The site on this DUF488 domain-containing protein posed a mixed chemical problem: its largely helical surface set nonpolar side chains among acidic and basic ones, so a nanobody had to cover the former while accommodating both kinds of charge. All structures and binding effects described here were computed, and experiments might show otherwise.

Target sequence: MTEIRLKRVYDEFDESDGYRILIDRLWPRGIKKESLKLDLWDKDIAPSTELRKWFHSDQSGNWNEFVVRYIAELRATNALPELVENIRGKKTITLLYGAKDPEHNQAVVLKDELKKRVDPV

Starting nanobody: EVQLLESGGGEVQPGGSLRLSCAASGFTFSSAFLSWYRQAPGKQREWVSTIYSDGDTSYAESVKGRFTISRDNAKNTLYLQMSSLRAEDTAVYYCAKMPIINGRVPVGGSDYWGQGTLVTVKP

Predicted starting complex, target first:
């Protein structure tokens, strides 16, 4: 069974993080590319630019609709199946995200979608 | 032309049940992402439930366990079975279709909406 963890990209690297995947479309502000230990930058899995900007304009008011629309984007493209194939057989996955809110961000939504698809051991 | 027509609203007592229907035409129903939203007087429209193209469902926390979204692809009809109704469920309920264009979901006002059906739960 694959363990999927969430971690802010600004938090300290840990060897136990396993396979580290950045799931933001844009590179995190203030982090040099050579200093971030990253196994995959999956820009295609991130919310569309339009969806991200809209969510950011009123994060508390837009959260429920954001969840629905992000899931719709994930299921309408090949990005989600491709990510599942990329992580197949890995023991631990850590999704790295830049957002400050640990409960209302795209990583929470993506984790649930991934768990549905990598479940059976 | 996308058309969505809600029906089945009415007055009920607290604890009662209603089944809302949304007759749909003008698009490939079986591949669509379909939702129910509601708008109570003086409040913003809020998401209630979605049924995805693969048949998976999701619900707002306030209705989980009480409402069931379903679809009948042969009849091009979306349903919302509501039970254990409460006064706070009083609202106009809208059926909505999410546009997906080139793997993208346009945001804000770009969804297709029905005219709504009123559900009133007596105090």
């Amino acid at each position: 069974m694959t363990e999927i963890r969430l971690k802010r990209v600004y938090d300290e690297f840990d060897e136990s993080d396993g396979y580290r995947i950045l799931i933001d479309r844009l590179w995190p502000r203030g982090i040099k590319k050579e200093s971030l230990k990253l196994d995959l930058w999956d820009k295609d899995i991130a919310p569309s630019t339009e969806l991200r900007k809209w969510f950011h304009s009123d994060q508390s008011g837009n959260w429920n609709e954001f969840v629905v629309r992000y899931i719709a984007e994930l299921r309408a493209t090949n990005a989600l199946p491709e990510l599942v194939e990329n992580i197949r057989g890995k023991k631990t996955i850590t999704l790295l995200y830049g957002a400050k809110d640990p409960e209302h961000n795209q990583a929470v939504v993506l984790k649930d979608e991934l768990k549905k698809r990598v479940d059976p051991v | 032309e996308v058309q969505l027509l809600e029906s089945g609203g009415g007055e009920v007592q607290p604890g009662g049940s209603l089944r809302l229907s949304c007759a749909a035409s003008g698009f490939t129903f079986s591949s669509a992402f379909l939702s129910w939203y509601r708008q109570a007087p003086g409040k913003q429209r809020e998401w209630v439930s979605t049924i995805y193209s693969d048949g998976d469902t999701s619900y707002a926390e306030s209705v989980k366990g009480r409402f069931t979204i379903s679809r009948d692809n042969a009849k091009n009809t979306l349903y919302l079975q509501m039970s254990s109704l409460r006064a706070e469920d009083t609202a106009v309920y809208y059926c909505a279709k999410m546009p997906i264009i080139n793997g993208r979901v346009p945001v804000g006002g770009s969804d297709y909406w029905g005219q709504g059906t009123l559900v009133t739960v007596k105090p």

In the starting model, binder F33, W47, T50, Y52 and M98 lay along the target helix spanning N64 to R75, while binder V107 reached target L51 and W54. Below, residues belong to the binder unless assigned to the target.

## Mutant 1: G103S

G103S was assessed against the starting design, and the verdict was a predicted loss. G103, in CDR3, had only grazed target E73, A76 and T77, yet the serine mutant could not be placed confidently. Such light contacts did not explain the loss; the loop may have needed glycine's backbone freedom.

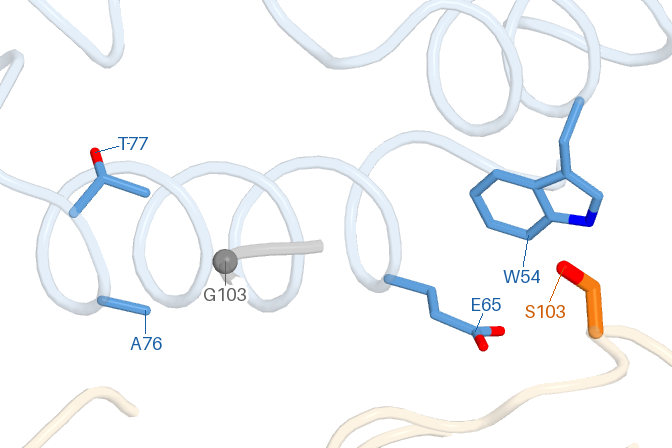
G103S laid onto the earlier pose, with the old residue gray, the new one orange, and target W54, E65, A76 and T77 blue. Only one of the repeated predictions is pictured each time, with dashes for its possible hydrogen bonds; the text follows the consensus of the predictions, so the two can differ.

## Mutant 2: G103A

The G103A variant showed poorer predicted binding. Alanine added just a methyl group near target E73, A76 and T77, but no reliable pose emerged. Serine's hydroxyl was therefore unlikely to have been the sole problem.

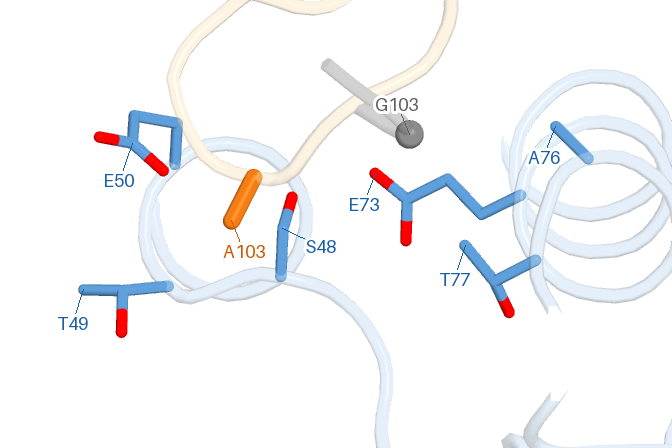
G103A superposed on the earlier pose, with target E50, E73, A76 and T77.

## Mutant 3: M98E

M98E was flagged as sharply down in predicted affinity. M98, in CDR3, had rested against target V68 and R69, and the mutant had no dependable pose. Although glutamate can pair with arginine, it probably could not replace methionine's flexible, nonpolar fit beside the valine.

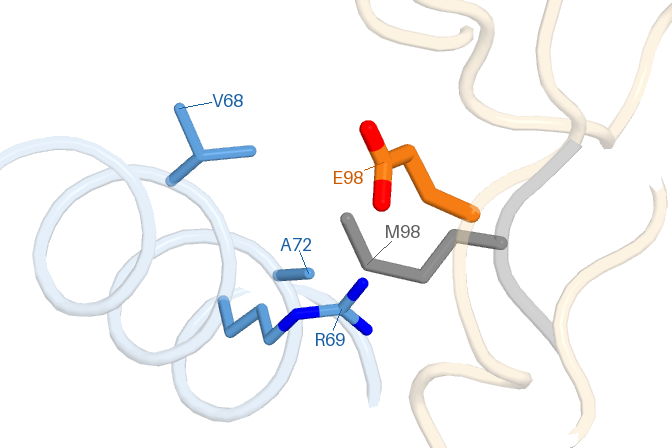
M98E superposed on the earlier pose, with target V68, R69 and A72.

## Mutant 4: D54Y

Here D54Y greatly lowered modelled binding. D54, in CDR2, had formed a salt bridge with target R75, and with tyrosine the binder's placement became uncertain. Exchanging a compact carboxylate for a bulky neutral ring likely removed an electrostatic anchor.

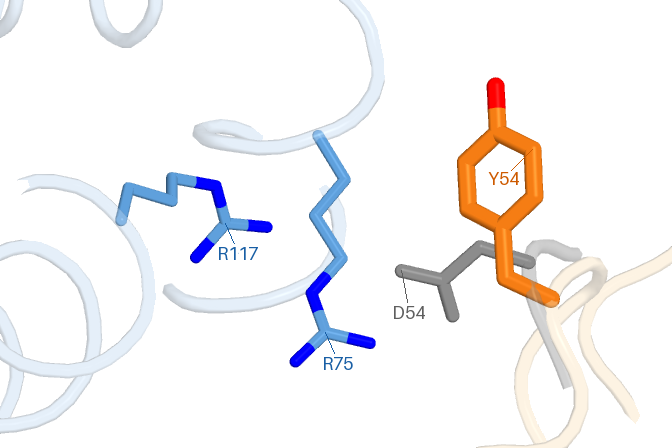
D54Y with target R75 and R117.

## Mutant 5: M98W

For the binder carrying M98W, predicted association was strongly disfavored relative to the running best. No convincing arrangement replaced methionine's packing against target V68 and R69. Hydrophobicity alone seemed insufficient, perhaps because the rigid indole could not fit where a slender chain had lain.

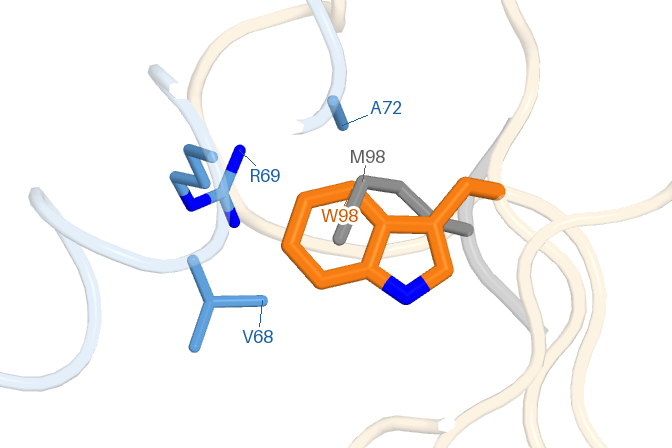
M98W with target V68, R69 and A72.

## Mutant 6: M98Y

The verdict on M98Y was a predicted loss. The penalty was smaller than with tryptophan or glutamate, but the pose was again unresolved. Together, these substitutions suggested that the surface at target V68 and R69 suited methionine's shape as well as its neutrality.

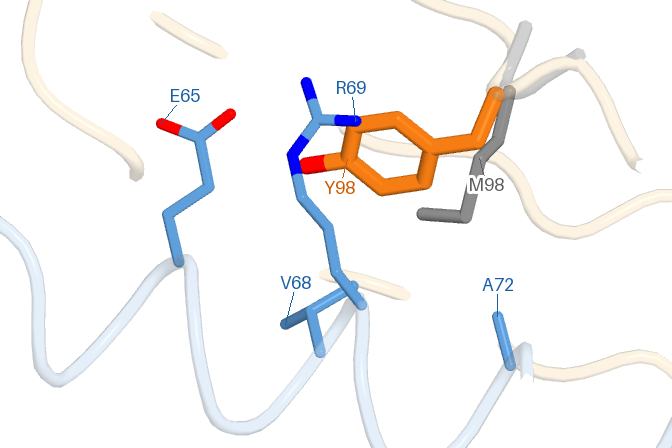
M98Y with target E65, V68, R69 and A72.

## Mutant 7: D56R

The D56R variant showed much poorer computed binding. D56, in CDR2, had leaned on target R75 and formed salt bridges with target R75 and K116, despite lying near the acidic target E113. The mutant gave no trustworthy pose. Repulsion from the basic pair presumably outweighed any attraction between arginine and that glutamate.

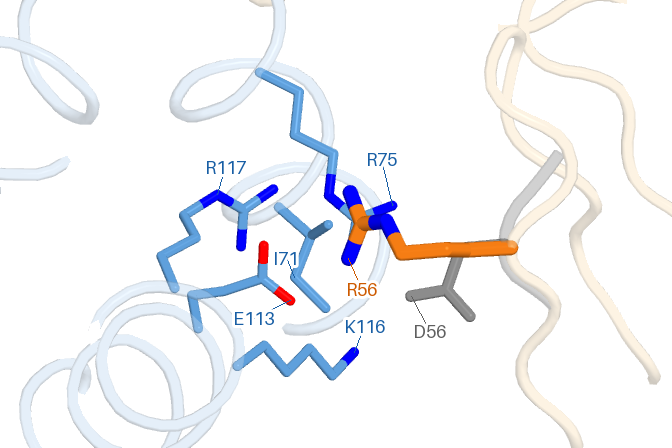
D56R superposed on the earlier pose, with target R75, E113 and K116.

## Mutant 8: F33Y

F33Y registered a drop in predicted affinity. F33, in CDR1, had packed against target A72 and R75, whereas tyrosine kept only the alanine contact. The added hydroxyl may have shifted the ring or been costly to remove from water.

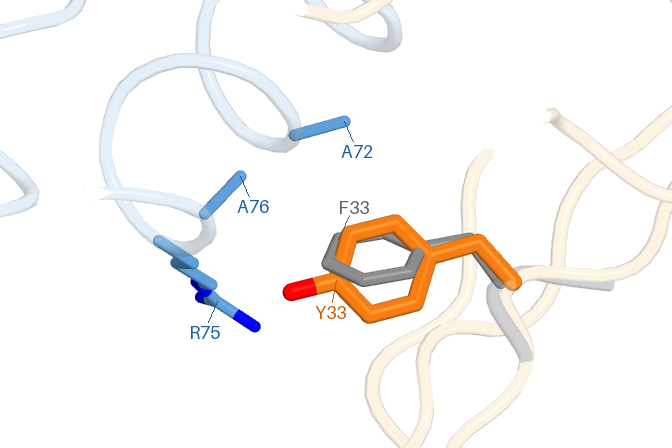
F33Y with target A72, R75 and A76.

## Mutant 9: G109V

Here G109V kept predicted binding about steady. Neither residue at this CDR3 position made a persistent target contact, consistent with the neutral result. Elsewhere, binder R104 came near the similarly charged target R25. The substitution was not kept, and the starting design remained the running best.

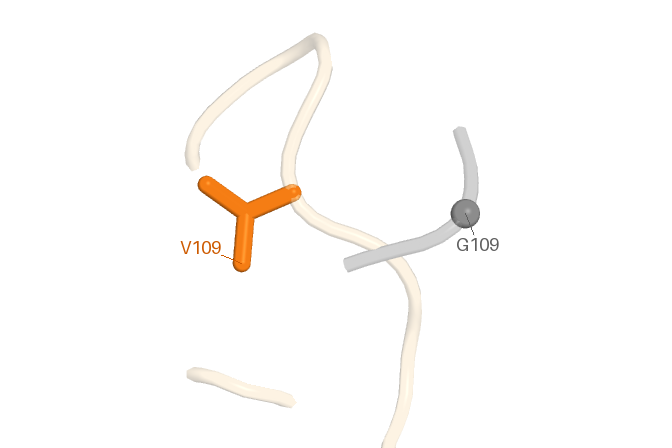
G109V with the old binder laid onto the new pose and no target residue close enough to draw.

## Mutant 10: G103Y

With G103Y, modelled association was disfavored relative to the running best. A large ring might have extended glycine's glancing contact with target E73, A76 and T77, but no clear pose resulted. Small and large replacements had now all fared worse, supporting a need for glycine's flexibility or minimal size.

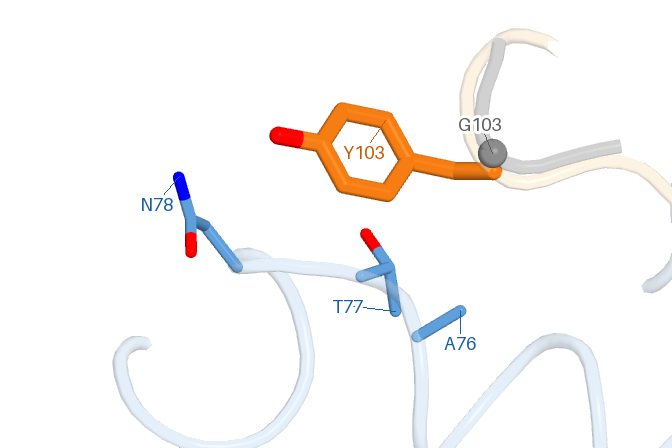
G103Y with target A76, T77 and N78.

## Mutant 11: Y52I

Y52I was assessed, and the verdict was a predicted gain. Y52, in CDR2, had lain against target I71 and R75; isoleucine met target V68 instead. Binder F33 gained packing with target I71, D54 a salt bridge with target K116, and S58 a hydrogen bond to the backbone of target N64. Meanwhile, W47 lost contact with target V68, and D56 its bridge to target R75. The smaller nonpolar side chain apparently let the surrounding residues settle more favorably. Y52I became the running best.

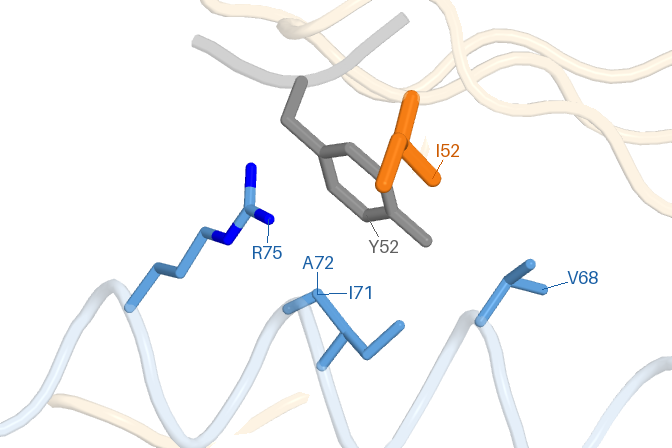
Y52I with target V68, I71, A72 and R75.

## Mutant 12: P106L

The P106L variant showed poorer predicted binding than the running best. The backbone of P106, in CDR3, had hydrogen-bonded to target R69, whereas leucine merely brushed target E50 and R69. Neighboring V107 also lost its backbone hydrogen bond to target E50. Proline's ring had probably held this segment in shape for both bonds.

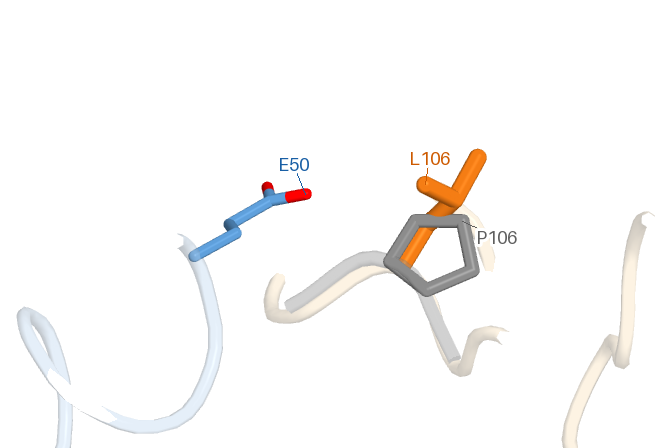
P106L with target E50.

## Mutant 13: F33W

F33W was flagged as far lower in computed affinity. Phenylalanine had contacted target I71 and A72, and tryptophan additionally reached target V68 and R75. However, I52 lost its packing with target V68, D54 its bridge to target K116, and S58 its bond to target N64. The larger ring seemed to gain its contacts by undoing those that had arrived with Y52I.

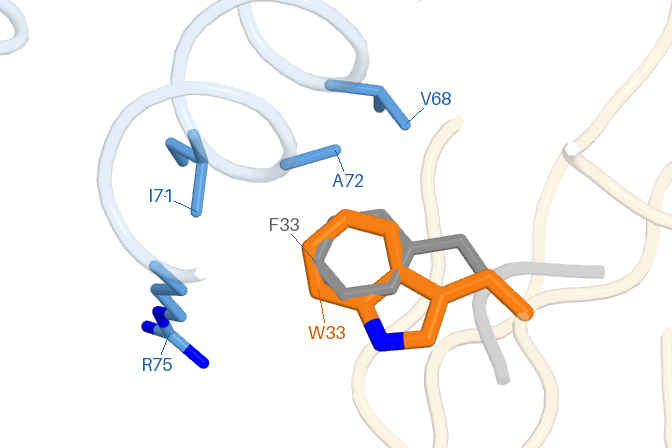
F33W with target V68, I71, A72 and R75.

## Mutant 14: S58H

Here S58H raised predicted binding. This CDR2 position exchanged a hydrogen bond to the backbone of target N64 for packing against target V68, while binder S53 gained a hydrogen bond to target R75. Covering the valine with a ring may have been worth more than serine's polar contact. Y52I/S58H became the running best.

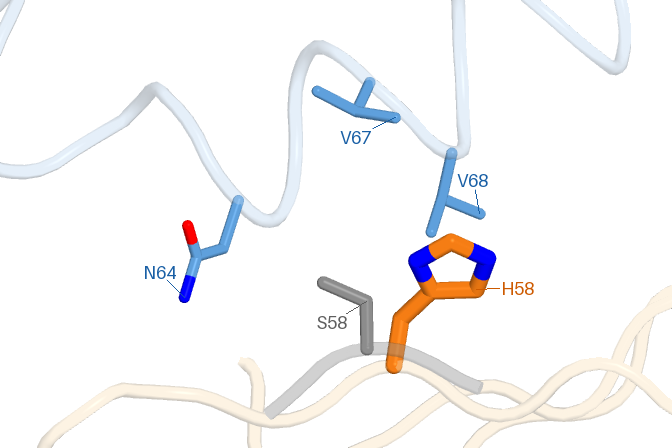
S58H with target N64, V67 and V68.

## Mutant 15: S53D

For the binder carrying S53D, predicted association was favored over the running best. The hydrogen bond from this CDR2 position to target R75 became a salt bridge, alongside that from binder D54. Elsewhere, R104 gained packing with target S48, and D111 lost its bridge to target R69. Better charge pairing around target R75 plausibly outweighed that loss. Y52I/S53D/S58H was carried forward.

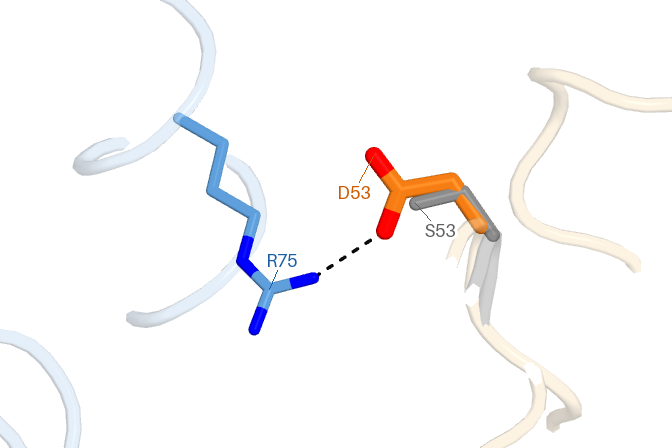
S53D with target R75.

## Mutant 16: I52K

The verdict on I52K was a large predicted loss. I52 had by then only skimmed target V68, I71 and R75, yet the lysine mutant yielded no reliable pose. A positive charge was probably ill suited to a position flanked by nonpolar residues and an arginine.

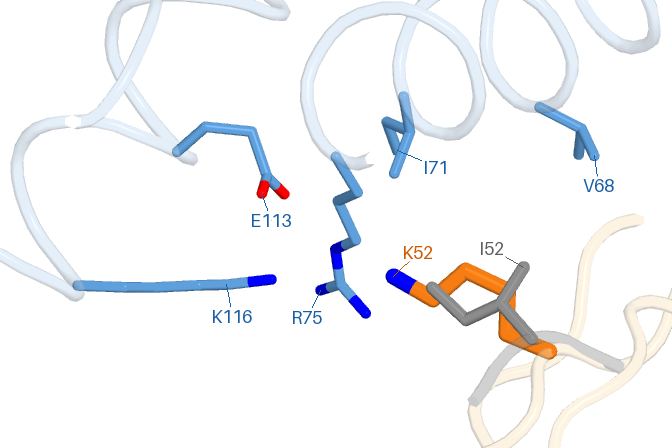
I52K with target V68, I71, R75, E113 and K116.

## Mutant 17: D54Y

The D54Y variant of Y52I/S53D/S58H showed much poorer modelled binding. D54 had bridged to target R75 and K116, whereas tyrosine made no lasting target contact. Neither the adjacent D53 nor new packing between I52 and target I71 compensated, suggesting that the carboxylate at position 54 mattered in both backgrounds.

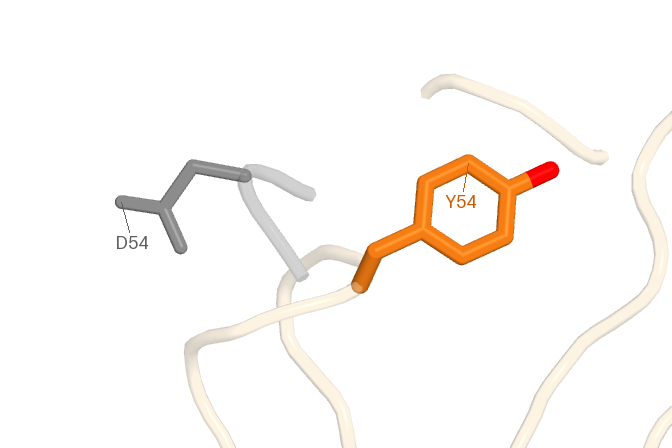
D54Y with the old binder laid onto the new pose and no target residue near enough to draw.

## Final design and site preferences

The overall best was Y52I/S53D/S58H, which had a confidently modelled interface and was predicted to bind far better than the starting nanobody.

Final sequence: EVQLLESGGGEVQPGGSLRLSCAASGFTFSSAFLSWYRQAPGKQREWVSTIIDDGDTHYAESVKGRFTISRDNAKNTLYLQMSSLRAEDTAVYYCAKMPIINGRVPVGGSDYWGQGTLVTVKP

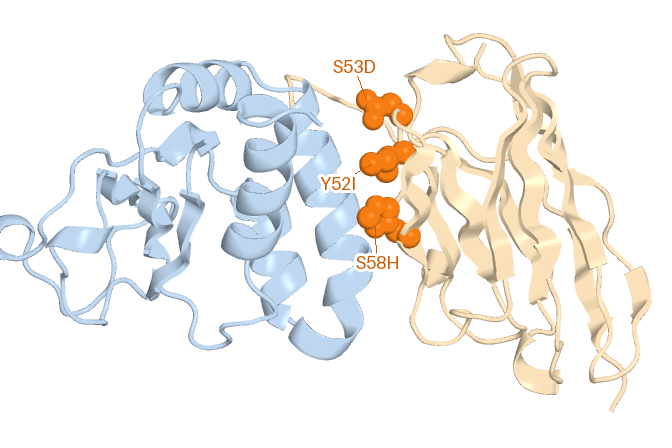
The final complex, with the target pale blue, the binder pale orange, and the Y52I/S53D/S58H side chains as orange spheres.

The predictions favored an acidic CDR2, with binder D53, D54 and D56 facing the basic patch of target R75 and K116. Beside it, they favored moderately sized packing groups: phenylalanine at position 33 over target V68, I71 and A72, isoleucine at 52, histidine at 58 against target V68, and methionine at 98 along target R69. In CDR3, they favored retaining G103 and P106, probably for loop shape, while the nonpolar V107 covered target L51 and W54.

The changes to avoid, on these predictions, were positive charge at binder positions 52 and 56, loss of the acid at 54, larger rings at 33, acidic or aromatic residues at 98, and replacement of G103 or P106.